Q: What surface of the target does this minibinder cover?

A: It lies across a patch of strands and loops, with a little helix alongside, where tyrosines sit among charged and polar side chains. The target is a bacterial Type I restriction enzyme R protein N-terminal domain-containing protein. Every structure and outcome here is a computed prediction, untested by experiment.

Q: The target sequence is: MSDMEILSELILESALIPHENEYGKPIIKLQEAGVKDSVSFIRNIPSDVIVIKADKFPAPKTFFKGDNGECKRADFIIISEEKKVILYVELKAGAKDARHIIVKQLKGASCVISYCKEIGRQFWSESTFLDGYAHRYVGMVNLSVSKKPSRHKSTPLHDSPESFLKISSPHYLQFNELAAV

The 66-residue starting binder is: SDEDLSEEEREEKAAELRRSLMVQQDDAEEIRELSPEDGQKLVQHLAKKYGANSPHMQKLRRLAAQ

Predicted starting complex, target first:
Amino acid sequence: MSDMEILSELILESALIPHENEYGKPIIKLQEAGVKDSVSFIRNIPSDVIVIKADKFPAPKTFFKGDNGECKRADFIIISEEKKVILYVELKAGAKDARHIIVKQLKGASCVISYCKEIGRQFWSESTFLDGYAHRYVGMVNLSVSKKPSRHKSTPLHDSPESFLKISSPHYLQFNELAAV
Amino acid sequence: SDEDLSEEEREEKAAELRRSLMVQQDDAEEIRELSPEDGQKLVQHLAKKYGANSPHMQKLRRLAAQ
Repeated sequence: MSDMEILSELILESALIPHENEYGKPIIKLQEAGVKDSVSFIRNIPSDVIVIKADKFPAPKTFFKGDNGECKRADFIIISEEKKVILYVELKAGAKDARHIIVKQLKGASCVISYCKEIGRQFWSESTFLDGYAHRYVGMVNLSVSKKPSRHKSTPLHDSPESFLKISSPHYLQFNELAAV
Repeated sequence: SDEDLSEEEREEKAAELRRSLMVQQDDAEEIRELSPEDGQKLVQHLAKKYGANSPHMQKLRRLAAQ
């Protein structure tokens, strides 16, 4: 089975965000819950892309102590098998000093994917499920911070939570600028 | 000016510029692929983001025209 077929069998549709249509093309709309004006659009998306509400995965607060952020998750996970990329996206409106929180949330989303990889291995007998993907970490921050530069520095590939790509929201984004593939 | 920037700051600015040019090329290609009506709507939207008379939008319009 393809990875997208396994994901469609595994993930509840209520945990997915459907594509919207704008200018005659499919587009992804990301909105932070409870923040009306915190919206980002991603254009020029691969035809196979899915968007997962990562916060629909329940925080394991009845099992983990949580003191190190191990119960946190990001807002969205975006997967394309065609492009072999997984994007981890956190939207964070207005928060000062949010870097450390964003990093922990992105780490948590990465853990959700690691768990899904093992589920595919165990229950679909697919040892290569979600293998060989580039991992891209994105923080969409709507900060009107002071002119002092953030201590945060992203890398060209933003392939770790600590080096996440920082983008000011709202944005009208190209998929490829996030995927860096 | 770039004369007072550290090597790391210059590399960051160079990376930002490369990303911006890649996005501009992708935007131009997308505009060319859309219908004339939808392409015009996309150009109007990008003009709000970058500024209608900005150097970025001037270059984008040239790239989109082939």

Each mutant is compared with the incumbent, the best design so far. What does the binder mutation D38E do?

A: Asp38, in the binder's second helix, rests against target Tyr23. The mutant scores below the starting design, which stays. It has no reliable placement on the target, so the contacts cannot explain why a longer acid does worse.

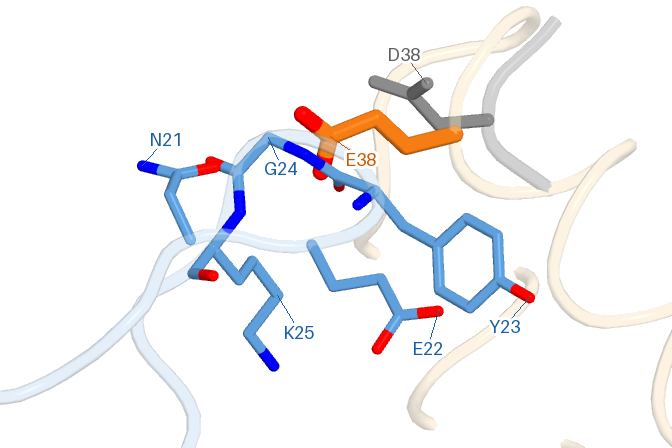
D38E laid onto the incumbent's pose near target Tyr23 and Lys25, with the old side chain gray, the new one orange and target residues blue. These views use one predicted model apiece and draw its polar contacts as dashes; some don't hold up in repeat predictions, and the text doesn't count them.

Q: What about E30I with L34I?

A: Glu30, in the first helix, forms salt bridges with target Lys25 and Arg43 and a hydrogen bond to Gln174. Binder Leu34, in a loop, touches target Tyr23 and Lys25. The pair scores below the incumbent, and its position is uncertain. Isoleucine cannot replace glutamate's polar bonds, a plausible cost, though either mutation could be responsible.

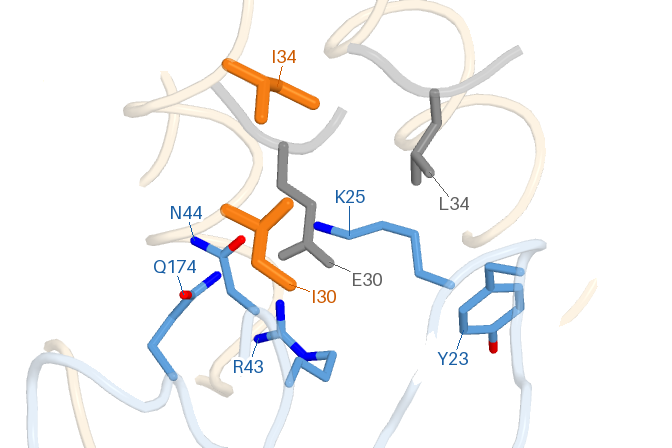
E30I and L34I overlaid on the incumbent's pose, with target Tyr23, Lys25, Arg43 and Gln174.

Q: And K49M?

A: Lys49, in the second helix, hydrogen-bonds to the backbone of target Tyr172. This mutant scores far above the start and becomes the incumbent. Methionine lies against target Pro170 and Tyr172, whose rings probably suit a nonpolar neighbor better than a charged one. Binder Glu30 also gains contact with target Asn44, and binder His45 adds packing against target Tyr23.

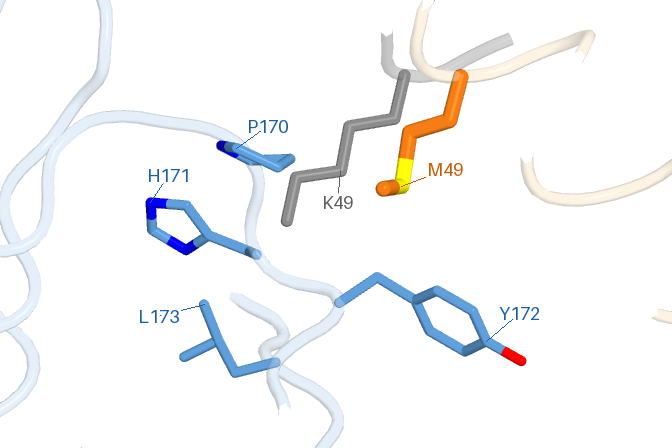
K49M beside target Pro170 and Tyr172.

Q: How do D38N and M49L fare together?

A: Asp38 touches target Tyr23, and Met49 touches target Pro170 and Tyr172. The result scores above the incumbent, so both mutations carry forward. Leucine keeps methionine's partners, while asparagine stays against Tyr23 and adds a hydrogen bond to its backbone. That bond or leucine's lower flexibility might help; their effects are not separated.

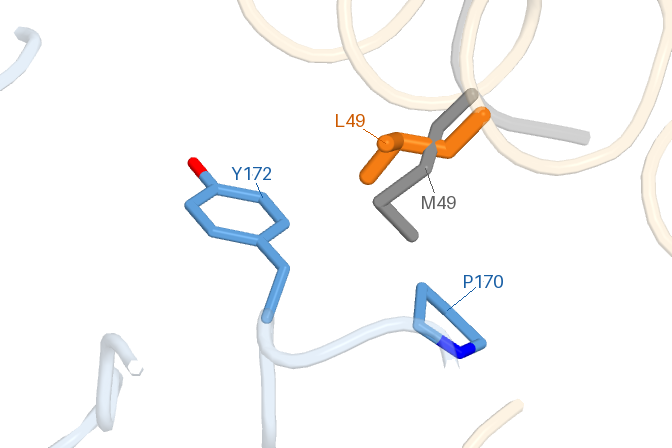
M49L with target Pro170 and Tyr172.

Q: What happens with L5E, D26Q and N38D?

A: Leu5, in a loop, has no lasting target contact. Asp26, in the first helix, touches target Gln174 and hydrogen-bonds to Asn176, and binder Asn38 has its backbone bond to target Tyr23. The mutant scores far below the incumbent. Glu5 stays unengaged, while Gln26 and Asp38 keep their packing but lose those hydrogen bonds, which may explain the drop. Binder Ala15, Met22 and His45 lose interactions too.

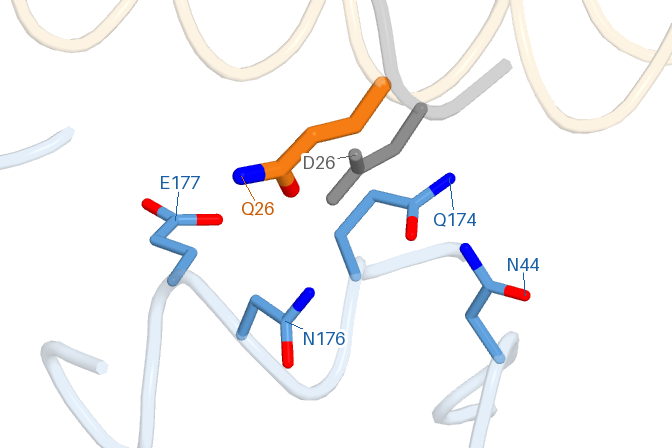
D26Q near target Gln174 and Asn176.

Q: And L42V with Y50D?

A: Both sit in the second helix, Leu42 against target Tyr23 and Tyr172, and Tyr50 against target Pro170. Together the mutations score far below the incumbent. The shorter valine reaches only Tyr23, aspartate leaves Pro170, and some first-helix contacts disappear. Lost nonpolar coverage of the target's rings is a likely cause.

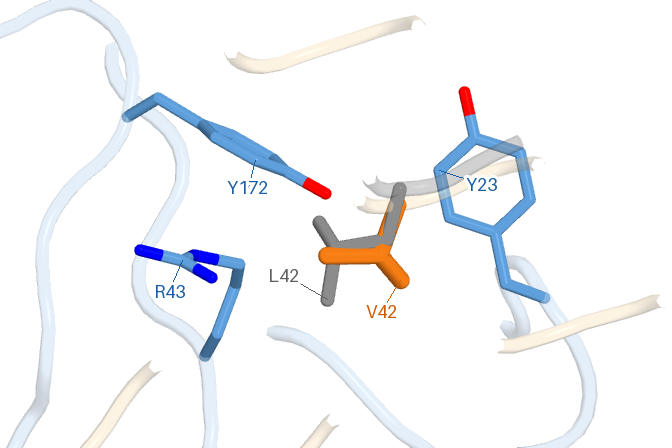
L42V among target Tyr23, Arg43 and Tyr172.

Q: What do E7P, E12R and D27Y do?

A: All are in the first helix. Glu7 has no regular partner, Glu12 grazes target Lys153 and Ser154, and Asp27 makes a salt bridge with target Arg43 and a hydrogen bond to Gln174. Scoring above the incumbent, this mutant replaces it with all three mutations. Pro7 and Arg12 make no lasting contact. Tyr27 lies against target Tyr172 and Gln174 and hydrogen-bonds to the Tyr172 backbone, while binder Glu30 and Leu42 gain packing against target Arg43. Binder His45 loses a hydrogen bond to Tyr172. The new ring plausibly fills the interface better, but it is not tested alone here.

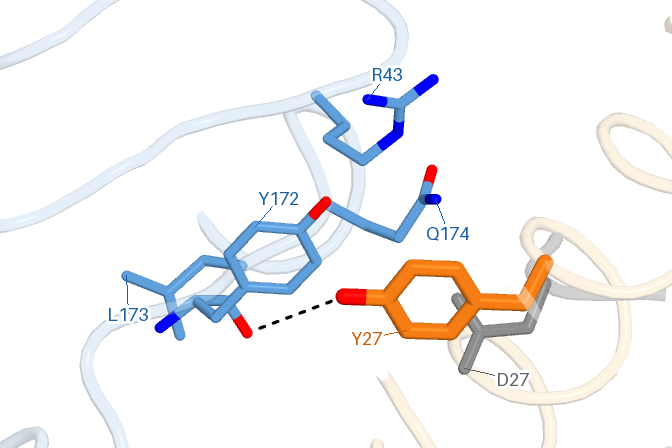
D27Y with target Arg43, Tyr172 and Gln174.

Q: How about R19I?

A: Arg19, in the first helix, lies along target Leu165 and Glu177. The mutant scores far below the incumbent. Isoleucine meets target Arg151 and Lys153 instead, and binder Arg12 and Glu16 pick up contacts nearby, while Ala15 and Leu49 lose target Pro156 and Pro170, respectively. Arginine's reach, and its positive charge near Glu177, may hold this region in register.

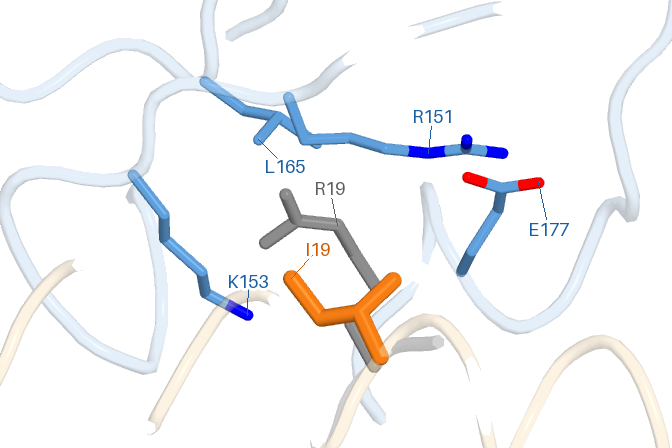
R19I with target Arg151, Lys153, Leu165 and Glu177.

Q: What does Y27E do?

A: Tyr27 touches target Tyr172 and Gln174 and bonds to the Tyr172 backbone. Glutamate scores below it. Of those contacts only Gln174 remains, and binder Ala15 leaves target Pro156. This single mutation supports a contribution from tyrosine, probably through its ring and hydroxyl together.

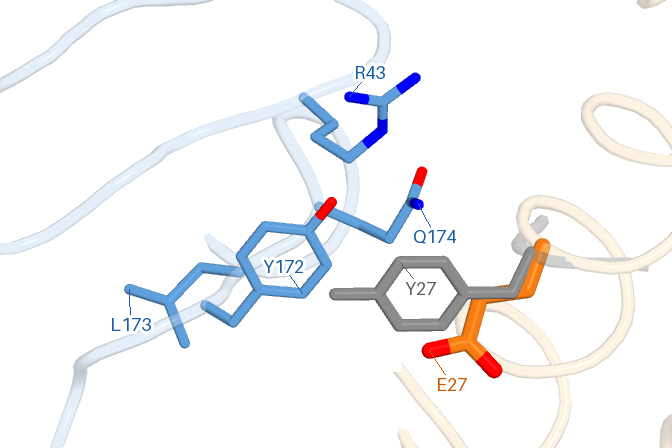
Y27E beside target Arg43, Tyr172 and Gln174.

Q: And D26E combined with Y27E?

A: Asp26 engages target Gln174 and Asn176, next to Tyr27 on target Tyr172 and Gln174. This pair scores far below the incumbent. Glu27 again loses Tyr172, though Glu26 keeps the hydrogen bond to Asn176. Other contacts rearrange, including a new salt bridge from binder Glu33 to target Lys25. The drop exceeds that of Y27E alone, suggesting that extra length at position 26 is costly in this setting.

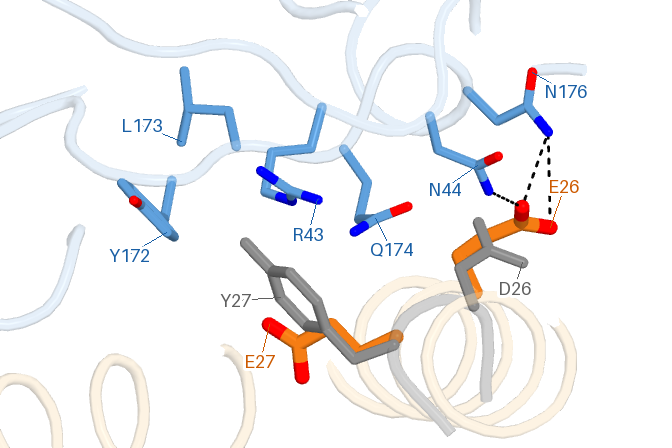
D26E and Y27E near target Tyr172, Gln174 and Asn176.

Q: What about V23R, L34Q and K41M?

A: Binder Val23, in the first helix, touches target Glu177. Leu34 meets target Lys25, and Lys41, in the second helix, meets target Tyr23. The combination scores far below the incumbent, with no dependable docking arrangement. Arginine may be too bulky for valine's place despite the nearby acid, but no one mutation can be blamed.

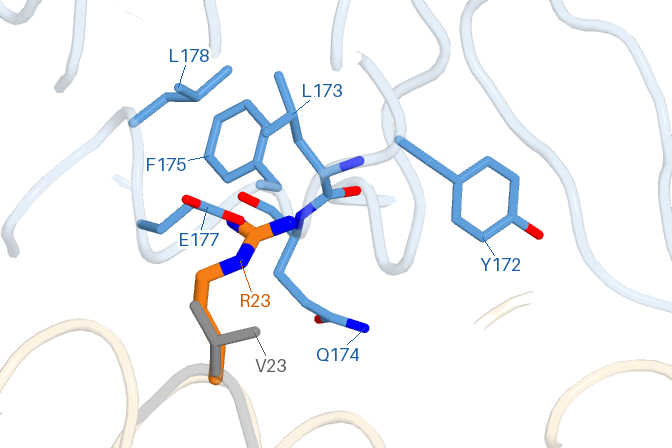
V23R superimposed on the incumbent's pose, near target Gln174, Phe175 and Glu177.

Q: How do A15Q and R18N compare?

A: In the first helix, Ala15 sits against target Pro156, and Arg18 has no consistent partner. The mutant scores below the incumbent. Gln15 still touches Pro156 and Asn18 stays unengaged. Binder Glu33 gains a salt bridge to target Lys25, but Met22 loses its target contacts and Leu49 loses target Pro170. Glutamine's bulk might shift the binder, or asparagine might weaken the helix.

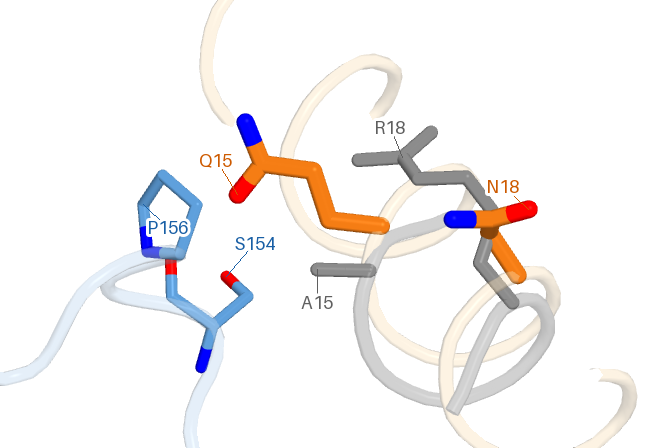
A15Q and R18N with target Ser154 and Pro156.

Q: And E9K, R12P and L46I?

A: Glu9 and Arg12, in the first helix, make no lasting contact, whereas Leu46, in the second, touches target Tyr172. These mutations score far below the incumbent. None of the new residues holds on to the target, and binder Ala15, Arg19 and Met22 lose contacts. Proline may disrupt the first helix, and isoleucine's different branching may pull it away from Tyr172.

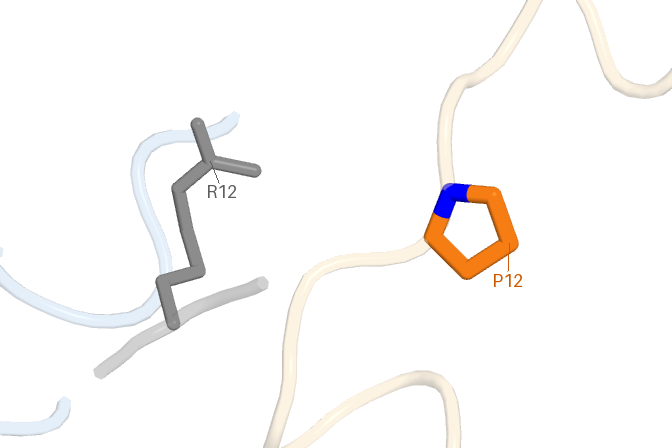
R12P, with the old binder laid onto the new pose and no target residue near enough to draw.

Q: What happens with M22N?

A: Binder Met22, in the first helix, rests on target Asn176 and Glu177. The mutant scores about level with the incumbent, which stays. Asparagine keeps neither contact, so that packing appears dispensable.

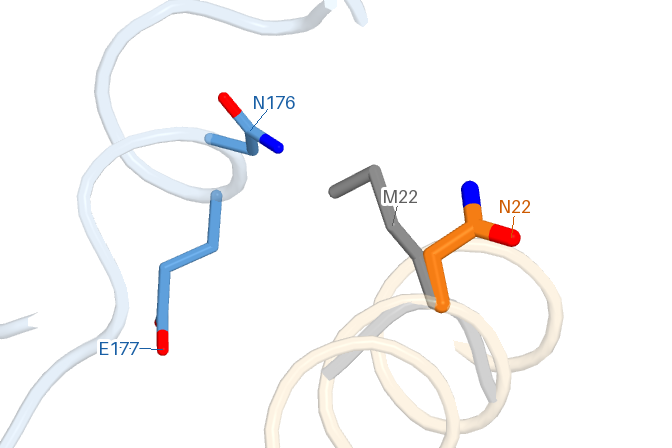
M22N near target Asn176 and Glu177.

Q: What about Y27D, N38D and L49K?

A: Tyr27 engages target Tyr172 and Gln174, Asn38 now simply rests on target Tyr23, and Leu49 covers target Pro170 and Tyr172. Restoring these starting residues gives a mutant that scores far below the incumbent and cannot be placed with confidence. That fits a preference for uncharged side chains at these positions, taken as a group.

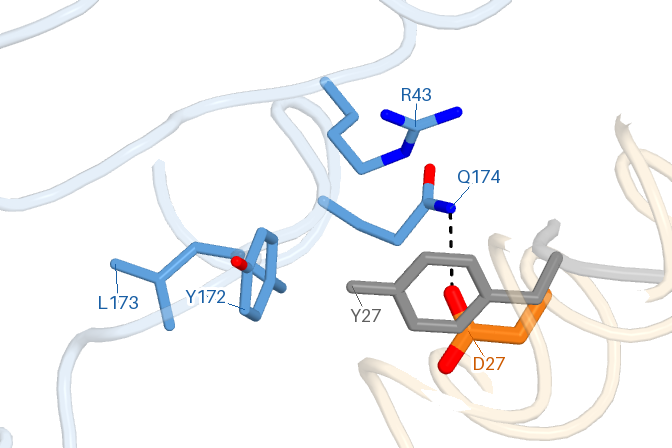
Y27D with target Arg43, Tyr172 and Gln174.

Q: And R18P?

A: Arg18 has no persistent target contact. Proline there scores below the incumbent. It makes no contact either, yet binder Ala15 loses target Pro156 and Asp26 loses its bond to target Asn176. Proline lacks the backbone hydrogen a helix needs, so it probably distorts the support for those residues.

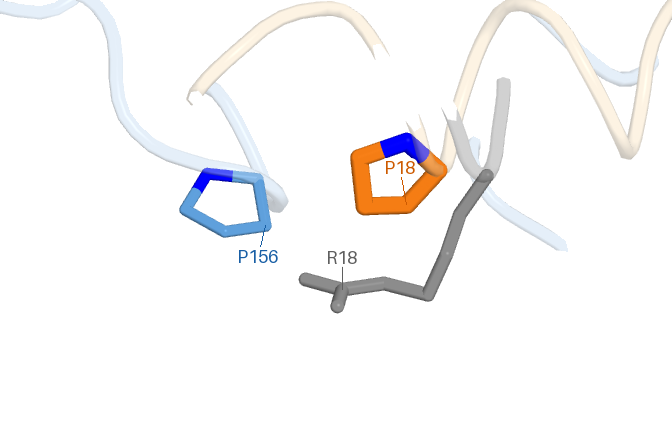
R18P with target Pro156.

Q: How do K41R and Y50F fare?

A: Lys41 leans on target Tyr23, and Tyr50 only brushes target Pro170 and Tyr172. The pair scores about the same as the incumbent and is not kept. Arginine retains Tyr23 and phenylalanine meets Pro170, while binder Met22 loses target Asn176. Preserving the long positive side chain and the ring probably leaves the fit similar.

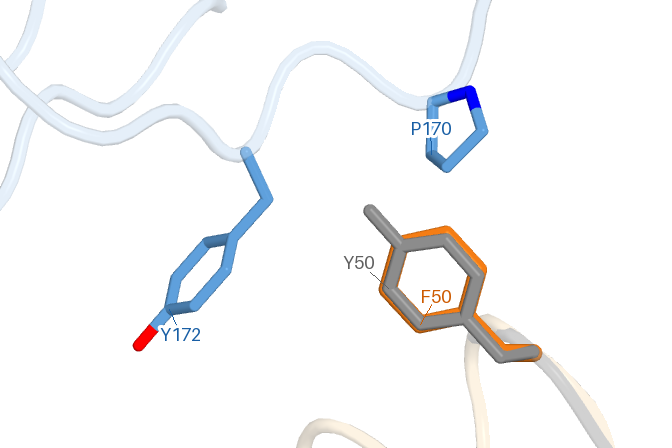
Y50F beside target Pro170 and Tyr172.

Q: Which design is best overall?

A: The one carrying E7P, E12R, D27Y, D38N and K49L, the last reached by way of methionine. It scores far above the start, and its interface is predicted with confidence.

Its sequence is: SDEDLSPEERERKAAELRRSLMVQQDYAEEIRELSPENGQKLVQHLAKLYGANSPHMQKLRRLAAQ

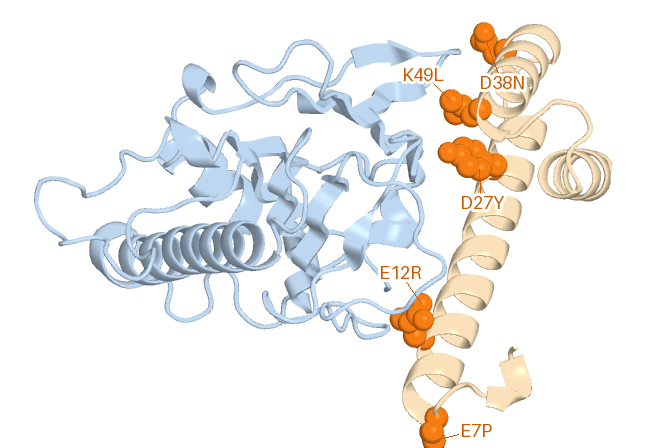
The whole final complex, with the target pale blue, the binder pale orange and side chains that differ from the start as orange spheres.

Q: So what does this target want from a binder?

A: The predictions favor covering target Tyr23, Pro170 and Tyr172 with largely uncharged side chains. The clearest evidence is for a nonpolar residue at binder position 49, methionine or leucine, and for tyrosine over an acid at 27. Binder Leu42, His45 and Leu46 complete that surface, with Asn38 beside target Tyr23, though their individual contributions are not isolated.

Around it, the favored binder keeps Arg19 against target Leu165 and Glu177, the short Asp26 bonded to target Asn176, and Glu30 paired with target Lys25 and Arg43. Small residues at binder positions 15 and 23 also look suitable, although they, like 26 and 30, change only in combinations. Position 22 tolerates asparagine, and 41 and 50 accept conservative replacements together.

The predictions argue against proline well inside the first helix, isoleucine at 19, glutamate at 38, and trading the side chains that cover the target's rings for shorter or charged ones.